The target is the flagellar protein FliL from Gammaproteobacteria.

Target sequence: MKTRFLRLASACALVITLVSSSPAFAQAKDNYAYIGVEPEIVTNYIGASARKLGYIRVTIELMINNVDQLEIAEHHMPLLRATAIEILGAQTGDKVKSLTGREEIRRAILTALQTLMKEETGSEVVKDVIFTKYLYQS

Starting binder: SPDMDALQRLLRQLERALREASPDDELEIAIYEIAIKATKTAIGMVRNKEEQEERLKRKWGGRHVRVALSDPFEAIVKAVIKAVSKILILLS

This is the structural model for those sequences.
Amino acid sequence: MKTRFLRLASACALVITLVSSSPAFAQAKDNYAYIGVEPEIVTNYIGASARKLGYIRVTIELMINNVDQLEIAEHHMPLLRATAIEILGAQTGDKVKSLTGREEIRRAILTALQTLMKEETGSEVVKDVIFTKYLYQS
Amino acid sequence: SPDMDALQRLLRQLERALREASPDDELEIAIYEIAIKATKTAIGMVRNKEEQEERLKRKWGGRHVRVALSDPFEAIVKAVIKAVSKILILLS
């Protein structure tokens, strides 16, 4: 560096960077977590033919808004799981088997779990629902 | 822990530089004091993350839980390391 003034000015600019990087001003992303809905869900779906029962095997992972909400998510897990099972069991075979239908089912479960957690705890808690396994058999 | 090691080294360097600074250089002293606060804050971020990770591992280890800790905390810590390193070079 050429002069003391230029070095001090540069150091002052770096200080402004440090202040701007403080936790009070940072737009930090949430520290989210994933928790599995245990065990795997195996259920029948509403088939077009009652003589050939269809079933679906689904593994669900819940994306939780913040790691601090893991305990309350686990506490309500039996209710969350039962709700997901109920929704899956109410679906038609055509919906279960299509890509569009799978996405509709996923969003229906997400909305239902968010509503449930909002009612029970005041927070949606669940940010997303993820099918890590989704297998159907006719 | 490489970020913790770097931050702790920088903190020691800043504290030494503050002790050795001329009392008449009020701007330089202020720069070091702000850098020290920022470095201590970053150390706290790393320590809190490590403690949270250890608590989560203790409670949820071997379960169907995984944590995605935010990249913005890492970005902030790296920015502090970079800026403080440059301040020490510019003022030393």

None of these binders has been made or assayed, so every structure and binding effect here is a prediction.

## S70T

Binder S70, in a loop, rests against target K29 and hydrogen-bonds to its backbone, while its own backbone bonds to target N31. Threonine leaves predicted binding about the same. It trades K29 for a side-chain hydrogen bond to N31, perhaps an even exchange. Only gains are carried forward, so the starting binder remains the current lead.

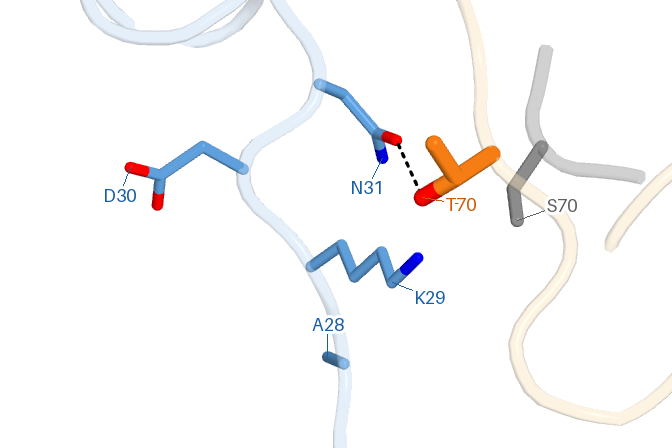
S70T beside target A28, K29, D30 and N31, with the old side chain gray, the new one orange and target residues blue. Dashes in these pictures mark polar contacts in a single prediction; the discussion ignores those that don't recur across predictions.

## L27V

L27, on the binder's second helix, leans on target C12. The predicted effect of valine is neutral. The shorter side chain only grazes C12, suggesting that this contact contributes little.

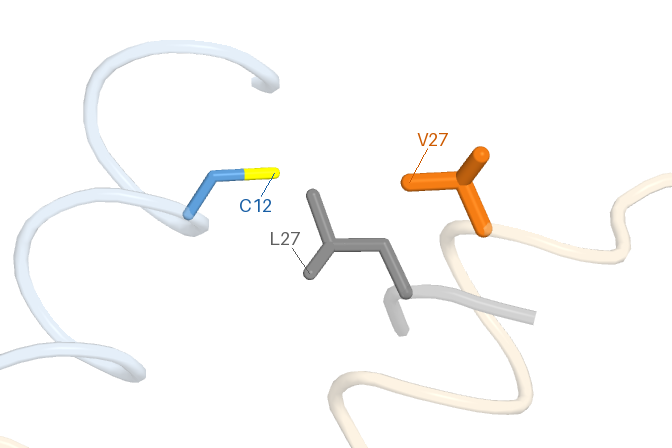
L27V next to target C12.

## I31Y

A turn along that helix, I31 fits against target A11 and V15. Tyrosine is predicted to weaken binding and is dropped. The mutant cannot be placed reliably on the target; a large ring with a hydroxyl probably suits this small aliphatic patch poorly.

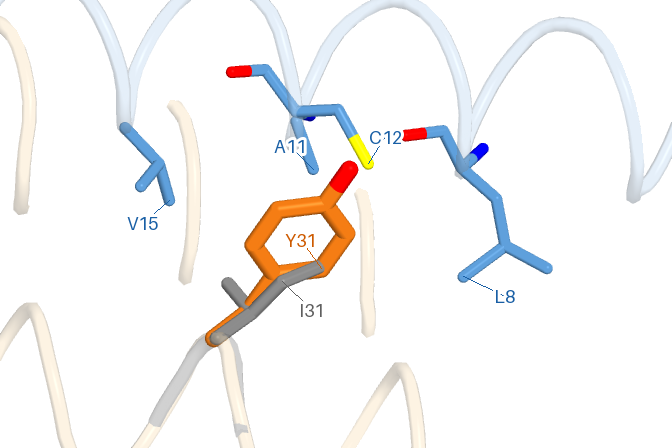
I31Y laid onto the earlier pose, with target L8, A11, C12 and V15.

## L69Y

L69, just past the binder's strand, contacts target N31. The tyrosine mutant is predicted to bind about as well as the current lead. Its ring still meets N31, so the loop seems to have room to spare. Elsewhere, binder T41 and M45 shift from target P23 to F25.

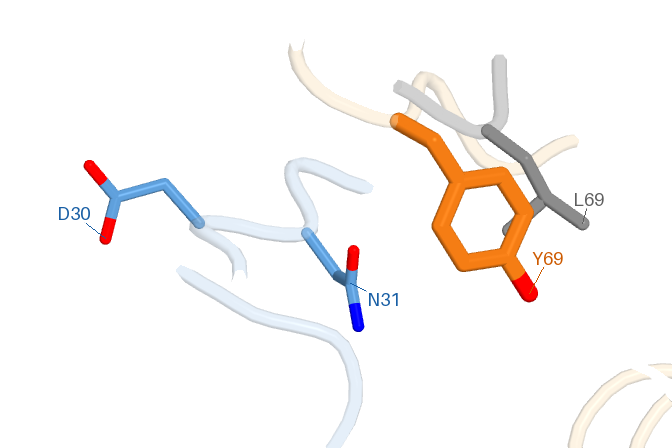
L69Y with target D30 and N31.

## R66V

On the binder's strand, R66 pairs backbone to backbone with target Y34, lies against that residue and forms a salt bridge with target E61. Valine makes no appreciable difference to predicted binding. Only the backbone bond survives, which suggests the side-chain contacts are dispensable.

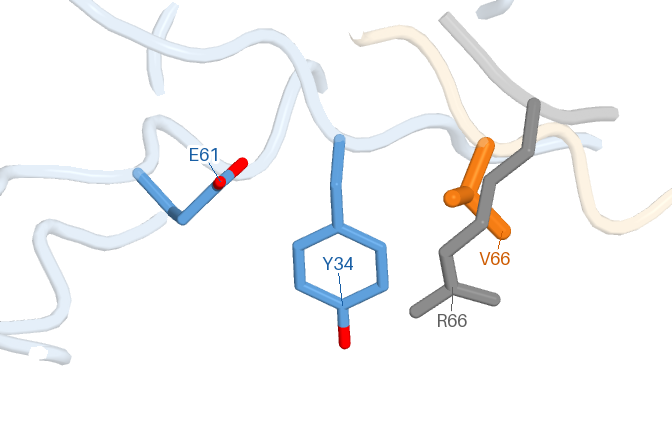
R66V with target Y34 and E61.

## R66L

Leucine now replaces the same arginine, the partner of target Y34 and E61. The predicted effect is again neutral. Like valine, leucine keeps just the backbone bond to Y34, so the main chain probably does the work here.

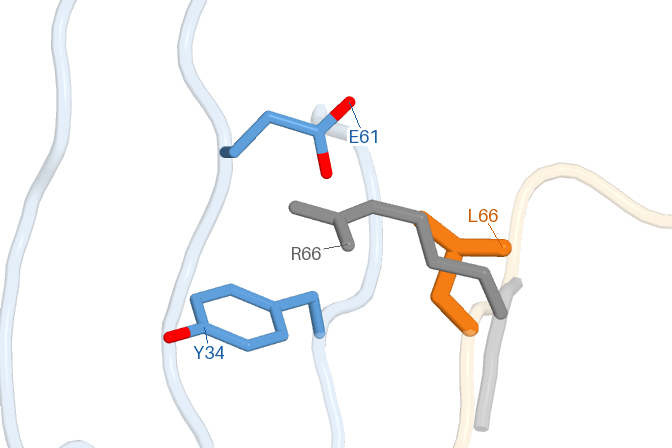
R66L beside target Y34 and E61.

## M45G

M45, on the binder's second helix, touches target P23. Glycine is predicted to neither strengthen nor weaken binding. It has no lasting target contact, but binder A42 reaches target F25 and binder Q52 hydrogen-bonds to target N31, which may compensate.

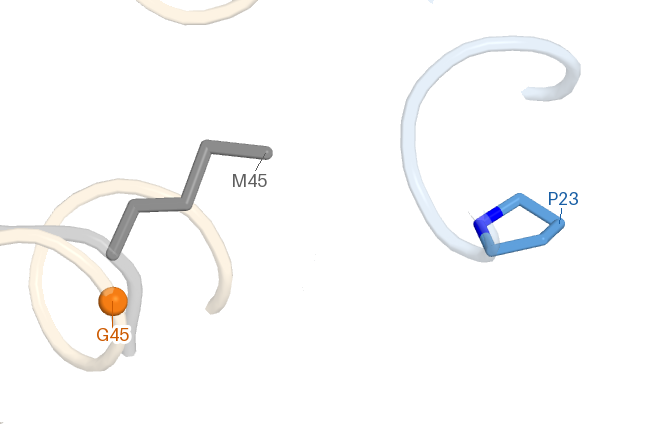
M45G near target P23.

## I76V

On the binder's third helix, I76 sits against target S21 and A26. With valine, predicted binding is essentially unchanged. It merely brushes S21, so isoleucine's extra carbon apparently adds little.

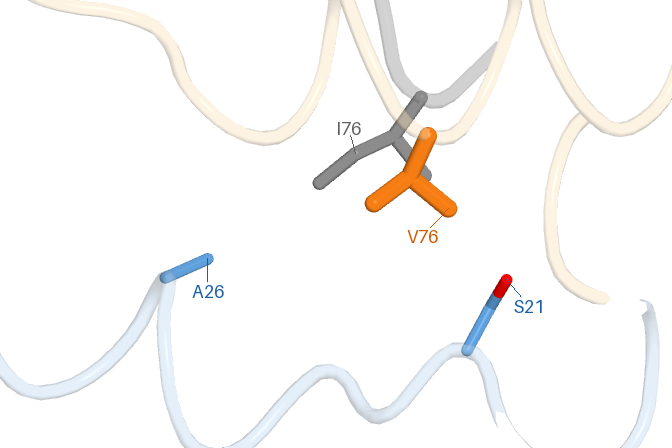
I76V with target S21 and A26.

## K59M

K59, late in the binder's second helix, lies along target E71 and forms a salt bridge with it. The methionine mutant is predicted to bind comparably. It loses the charge and hardly reaches E71; salt bridges often yield little net energy because water competes for both partners.

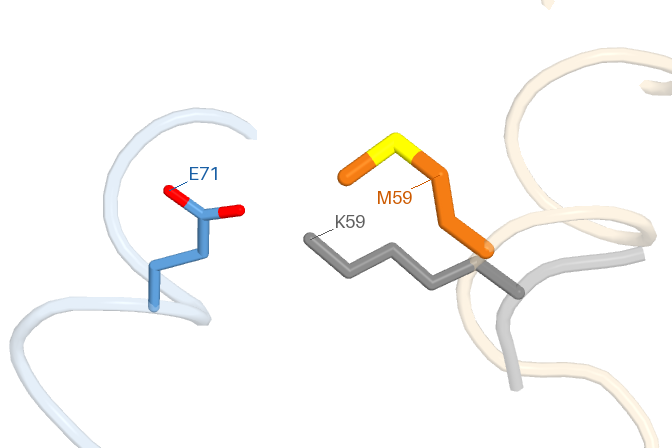
K59M opposite target E71.

## A83I

A83, on the binder's third helix, meets target L18. Swapping in isoleucine leaves predicted binding level. It spans target L14, T17 and L18, but binder V84 loses L18 and binder I76 loses target S21, so the bulk may simply redistribute the packing.

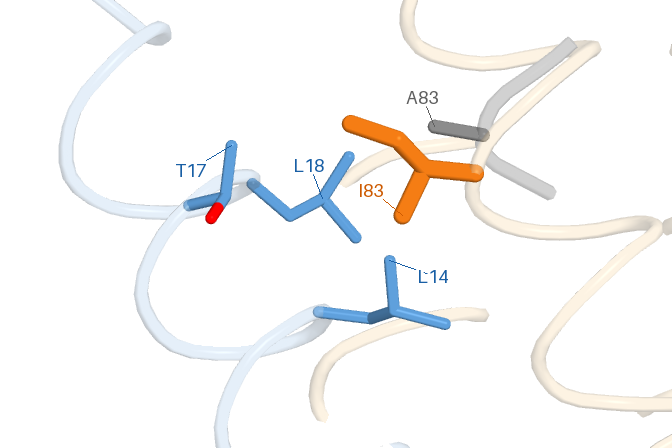
A83I with target L14, T17 and L18.

## L91H

Near the binder's C-terminus, L91 rests on target A11. The predicted effect of histidine is negative, and leucine stays. The modelled complex is too uncertain to assign contacts, but a polar imidazole is plausibly a poor match for this nonpolar face of the target helix.

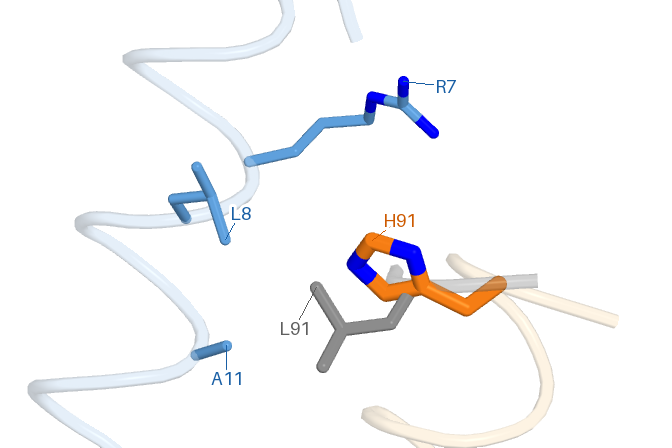
L91H laid onto the earlier pose, with target R7, L8 and A11.

## A68R

A68, on the binder's strand, touches target Y32 and pairs with its backbone. Arginine has little effect on predicted binding. It takes over the backbone bond and packing with target Y34 and the salt bridge to target E61, while binder R66 replaces binder H64 opposite target G36. The strand appears to slide by two residues into a similarly good register.

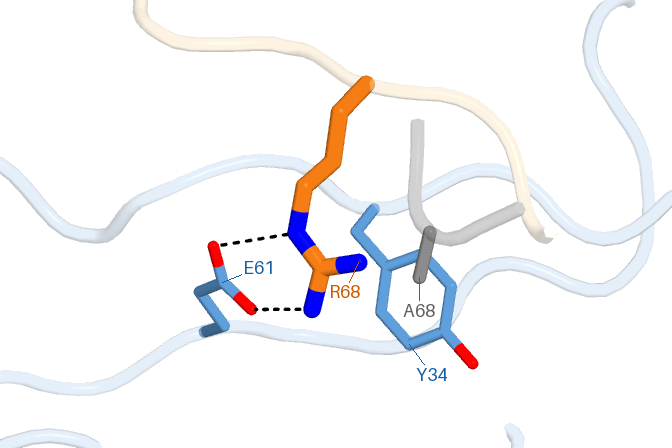
A68R with target Y34 and E61, the old binder laid onto the new pose.

## W60D

W60, in the loop before the binder's strand, covers target L70, E71 and E74. The aspartate mutant is predicted to bind worse and is set aside. No dependable binding mode emerges. The swap removes a broad ring and puts negative charge near the glutamates, and either could be responsible.

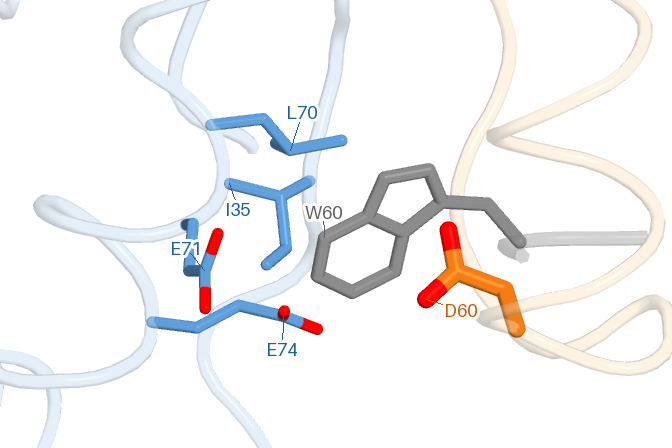
W60D with target I35, L70, E71 and E74.

## L27I

Binder L27, which contacts target C12, becomes isoleucine this time. Predicted binding holds steady, and the starting binder is still the current lead. I27 turns to target L8 while binder I31 picks up C12. Taken with valine, this suggests a position tolerant of different aliphatic shapes.

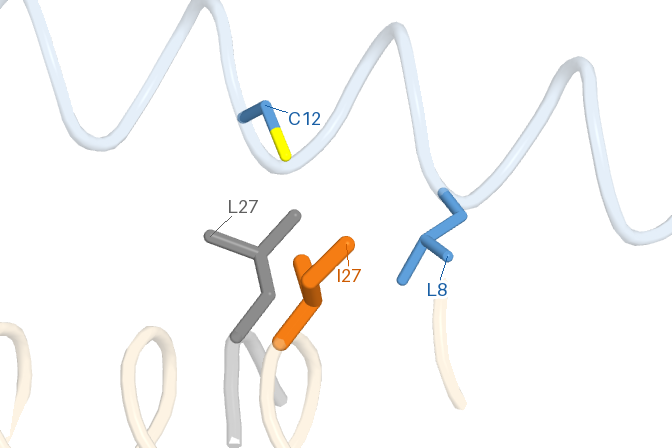
L27I with target L8 and C12.

## V65I

On the binder's strand, V65 contacts target I35 and L70. Isoleucine is predicted to strengthen binding greatly, and this mutant becomes the current lead. I65 keeps I35 but not L70. Farther off, binder Q52 gains hydrogen bonds to target N31 and the backbone of target A28, and binder I31 reaches target C12, while binder K59, L69 and S70 lose packing. A larger β-branched residue may seat the strand better, but the local contacts do not explain so large a gain.

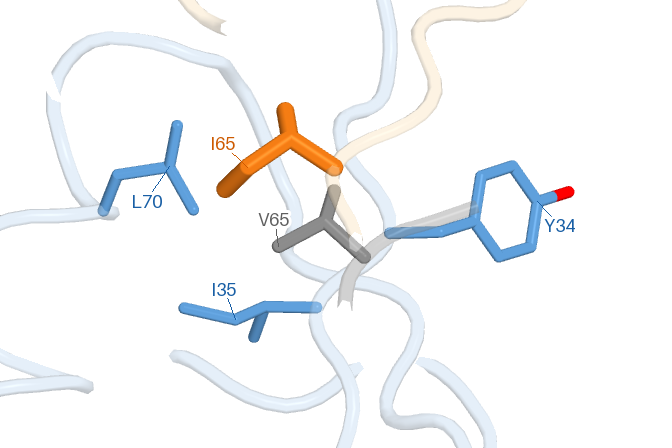
V65I with target Y34, I35 and L70.

## V67F

In the current lead, binder V67 on the strand touches target N31 and the target's own V67. Phenylalanine is predicted to weaken binding and is not kept. The ring reaches target A33, V67 and L70, but binder Q52 loses its hydrogen bonds and its contact with target V67. Binder K59, L69 and S70 regain their earlier packing, so the ring may undo the seating that came with V65I.

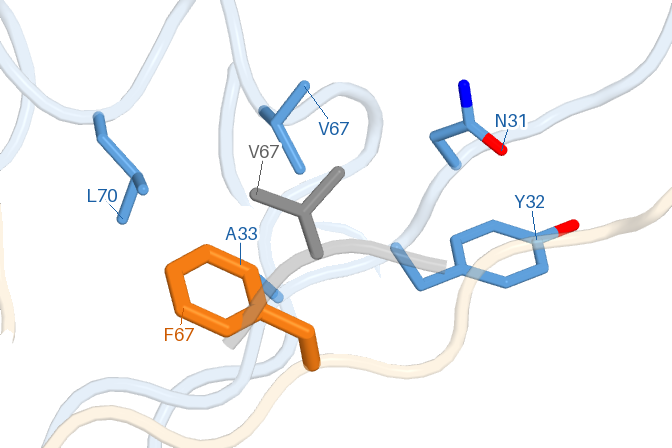
Binder V67F with target N31, Y32, A33, V67 and L70.

## I76Y

Binder I76 contacts target P23 in the current lead. The tyrosine mutant is predicted to bind better and takes over as the current lead, with V65I retained. Y76 lies across target S21, S22 and P23, where the helix runs into a loop. Aromatic rings stack well on proline, and tyrosine probably covers this surface in a way neither isoleucine nor valine can.

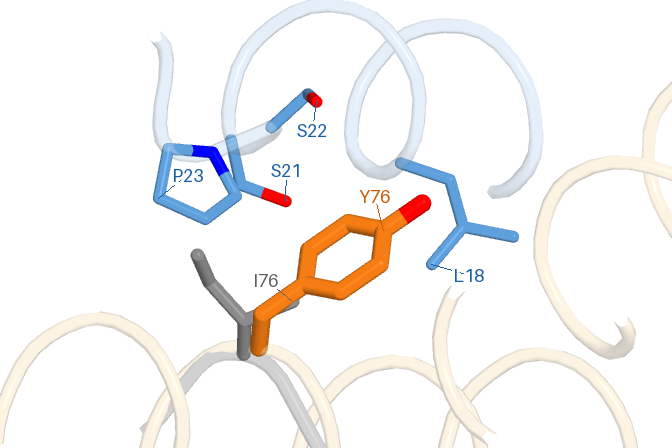
I76Y with target L18, S21, S22 and P23.

## K86W

K86, on the binder's third helix, lies against target L14. The predicted effect of tryptophan is neutral, so lysine stays. The indole only skims L14, and its extra surface seems to go unused.

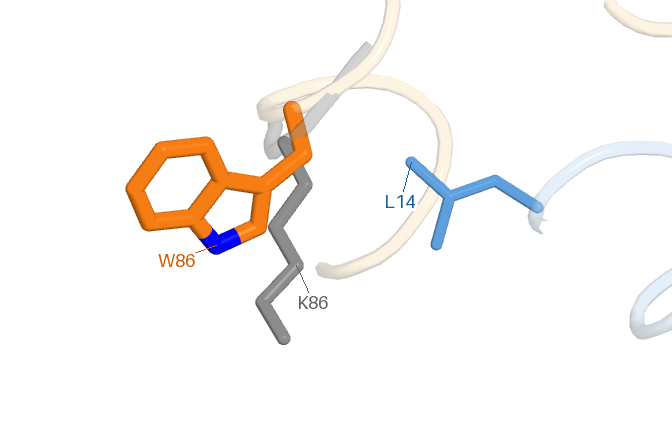
K86W next to target L14.

## K86I

The same lysine beside target L14 is swapped for isoleucine. This mutant is predicted to bind much like the current lead and is not carried forward. I86 keeps the L14 contact, probably supplying no more than lysine's hydrocarbon stem already does.

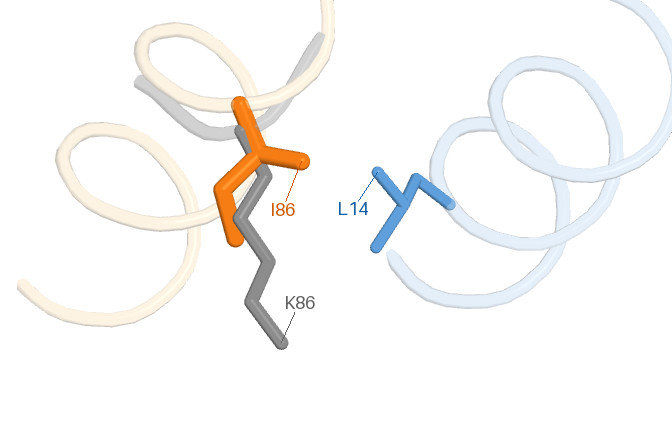
K86I beside target L14.

## What FliL wants from a binder

The best design overall is V65I/I76Y, predicted to bind far better than the starting binder, with a confidently modelled interface.

Final binder: SPDMDALQRLLRQLERALREASPDDELEIAIYEIAIKATKTAIGMVRNKEEQEERLKRKWGGRHIRVALSDPFEAYVKAVIKAVSKILILLS

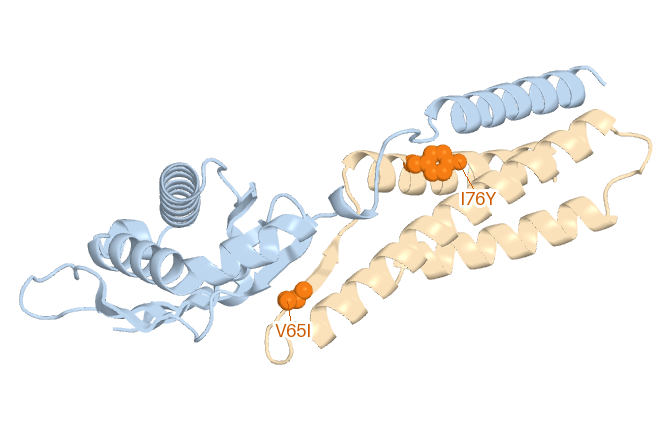
The final complex, with the target pale blue, the binder pale orange and the V65I/I76Y side chains as orange spheres.

The predictions favor a nonpolar face against target A11, L14, V15 and L18, supplied by binder I31, I34, A38, V80, A83, I87, L90 and L91. Within it, aliphatic residues are preferred to tyrosine at 31 and histidine at 91. Where that target helix ends, at S21 to P23, they favor tyrosine at binder position 76.

They also favor backbone pairing with target Y32, Y34 and G36, with isoleucine at binder position 65 and compact valine rather than phenylalanine at 67, a combination that accompanies hydrogen bonding by binder Q52. At binder position 60, facing target L70, E71 and E74, tryptophan is worth keeping and aspartate is best avoided.

Binder positions 27, 45, 59, 66, 68, 69, 70, 83 and 86 tolerate the swaps tried, and the salt bridges from K59 and R66 each look dispensable. Added bulk alone is no guide: it improves predicted binding only at binder positions 65 and 76.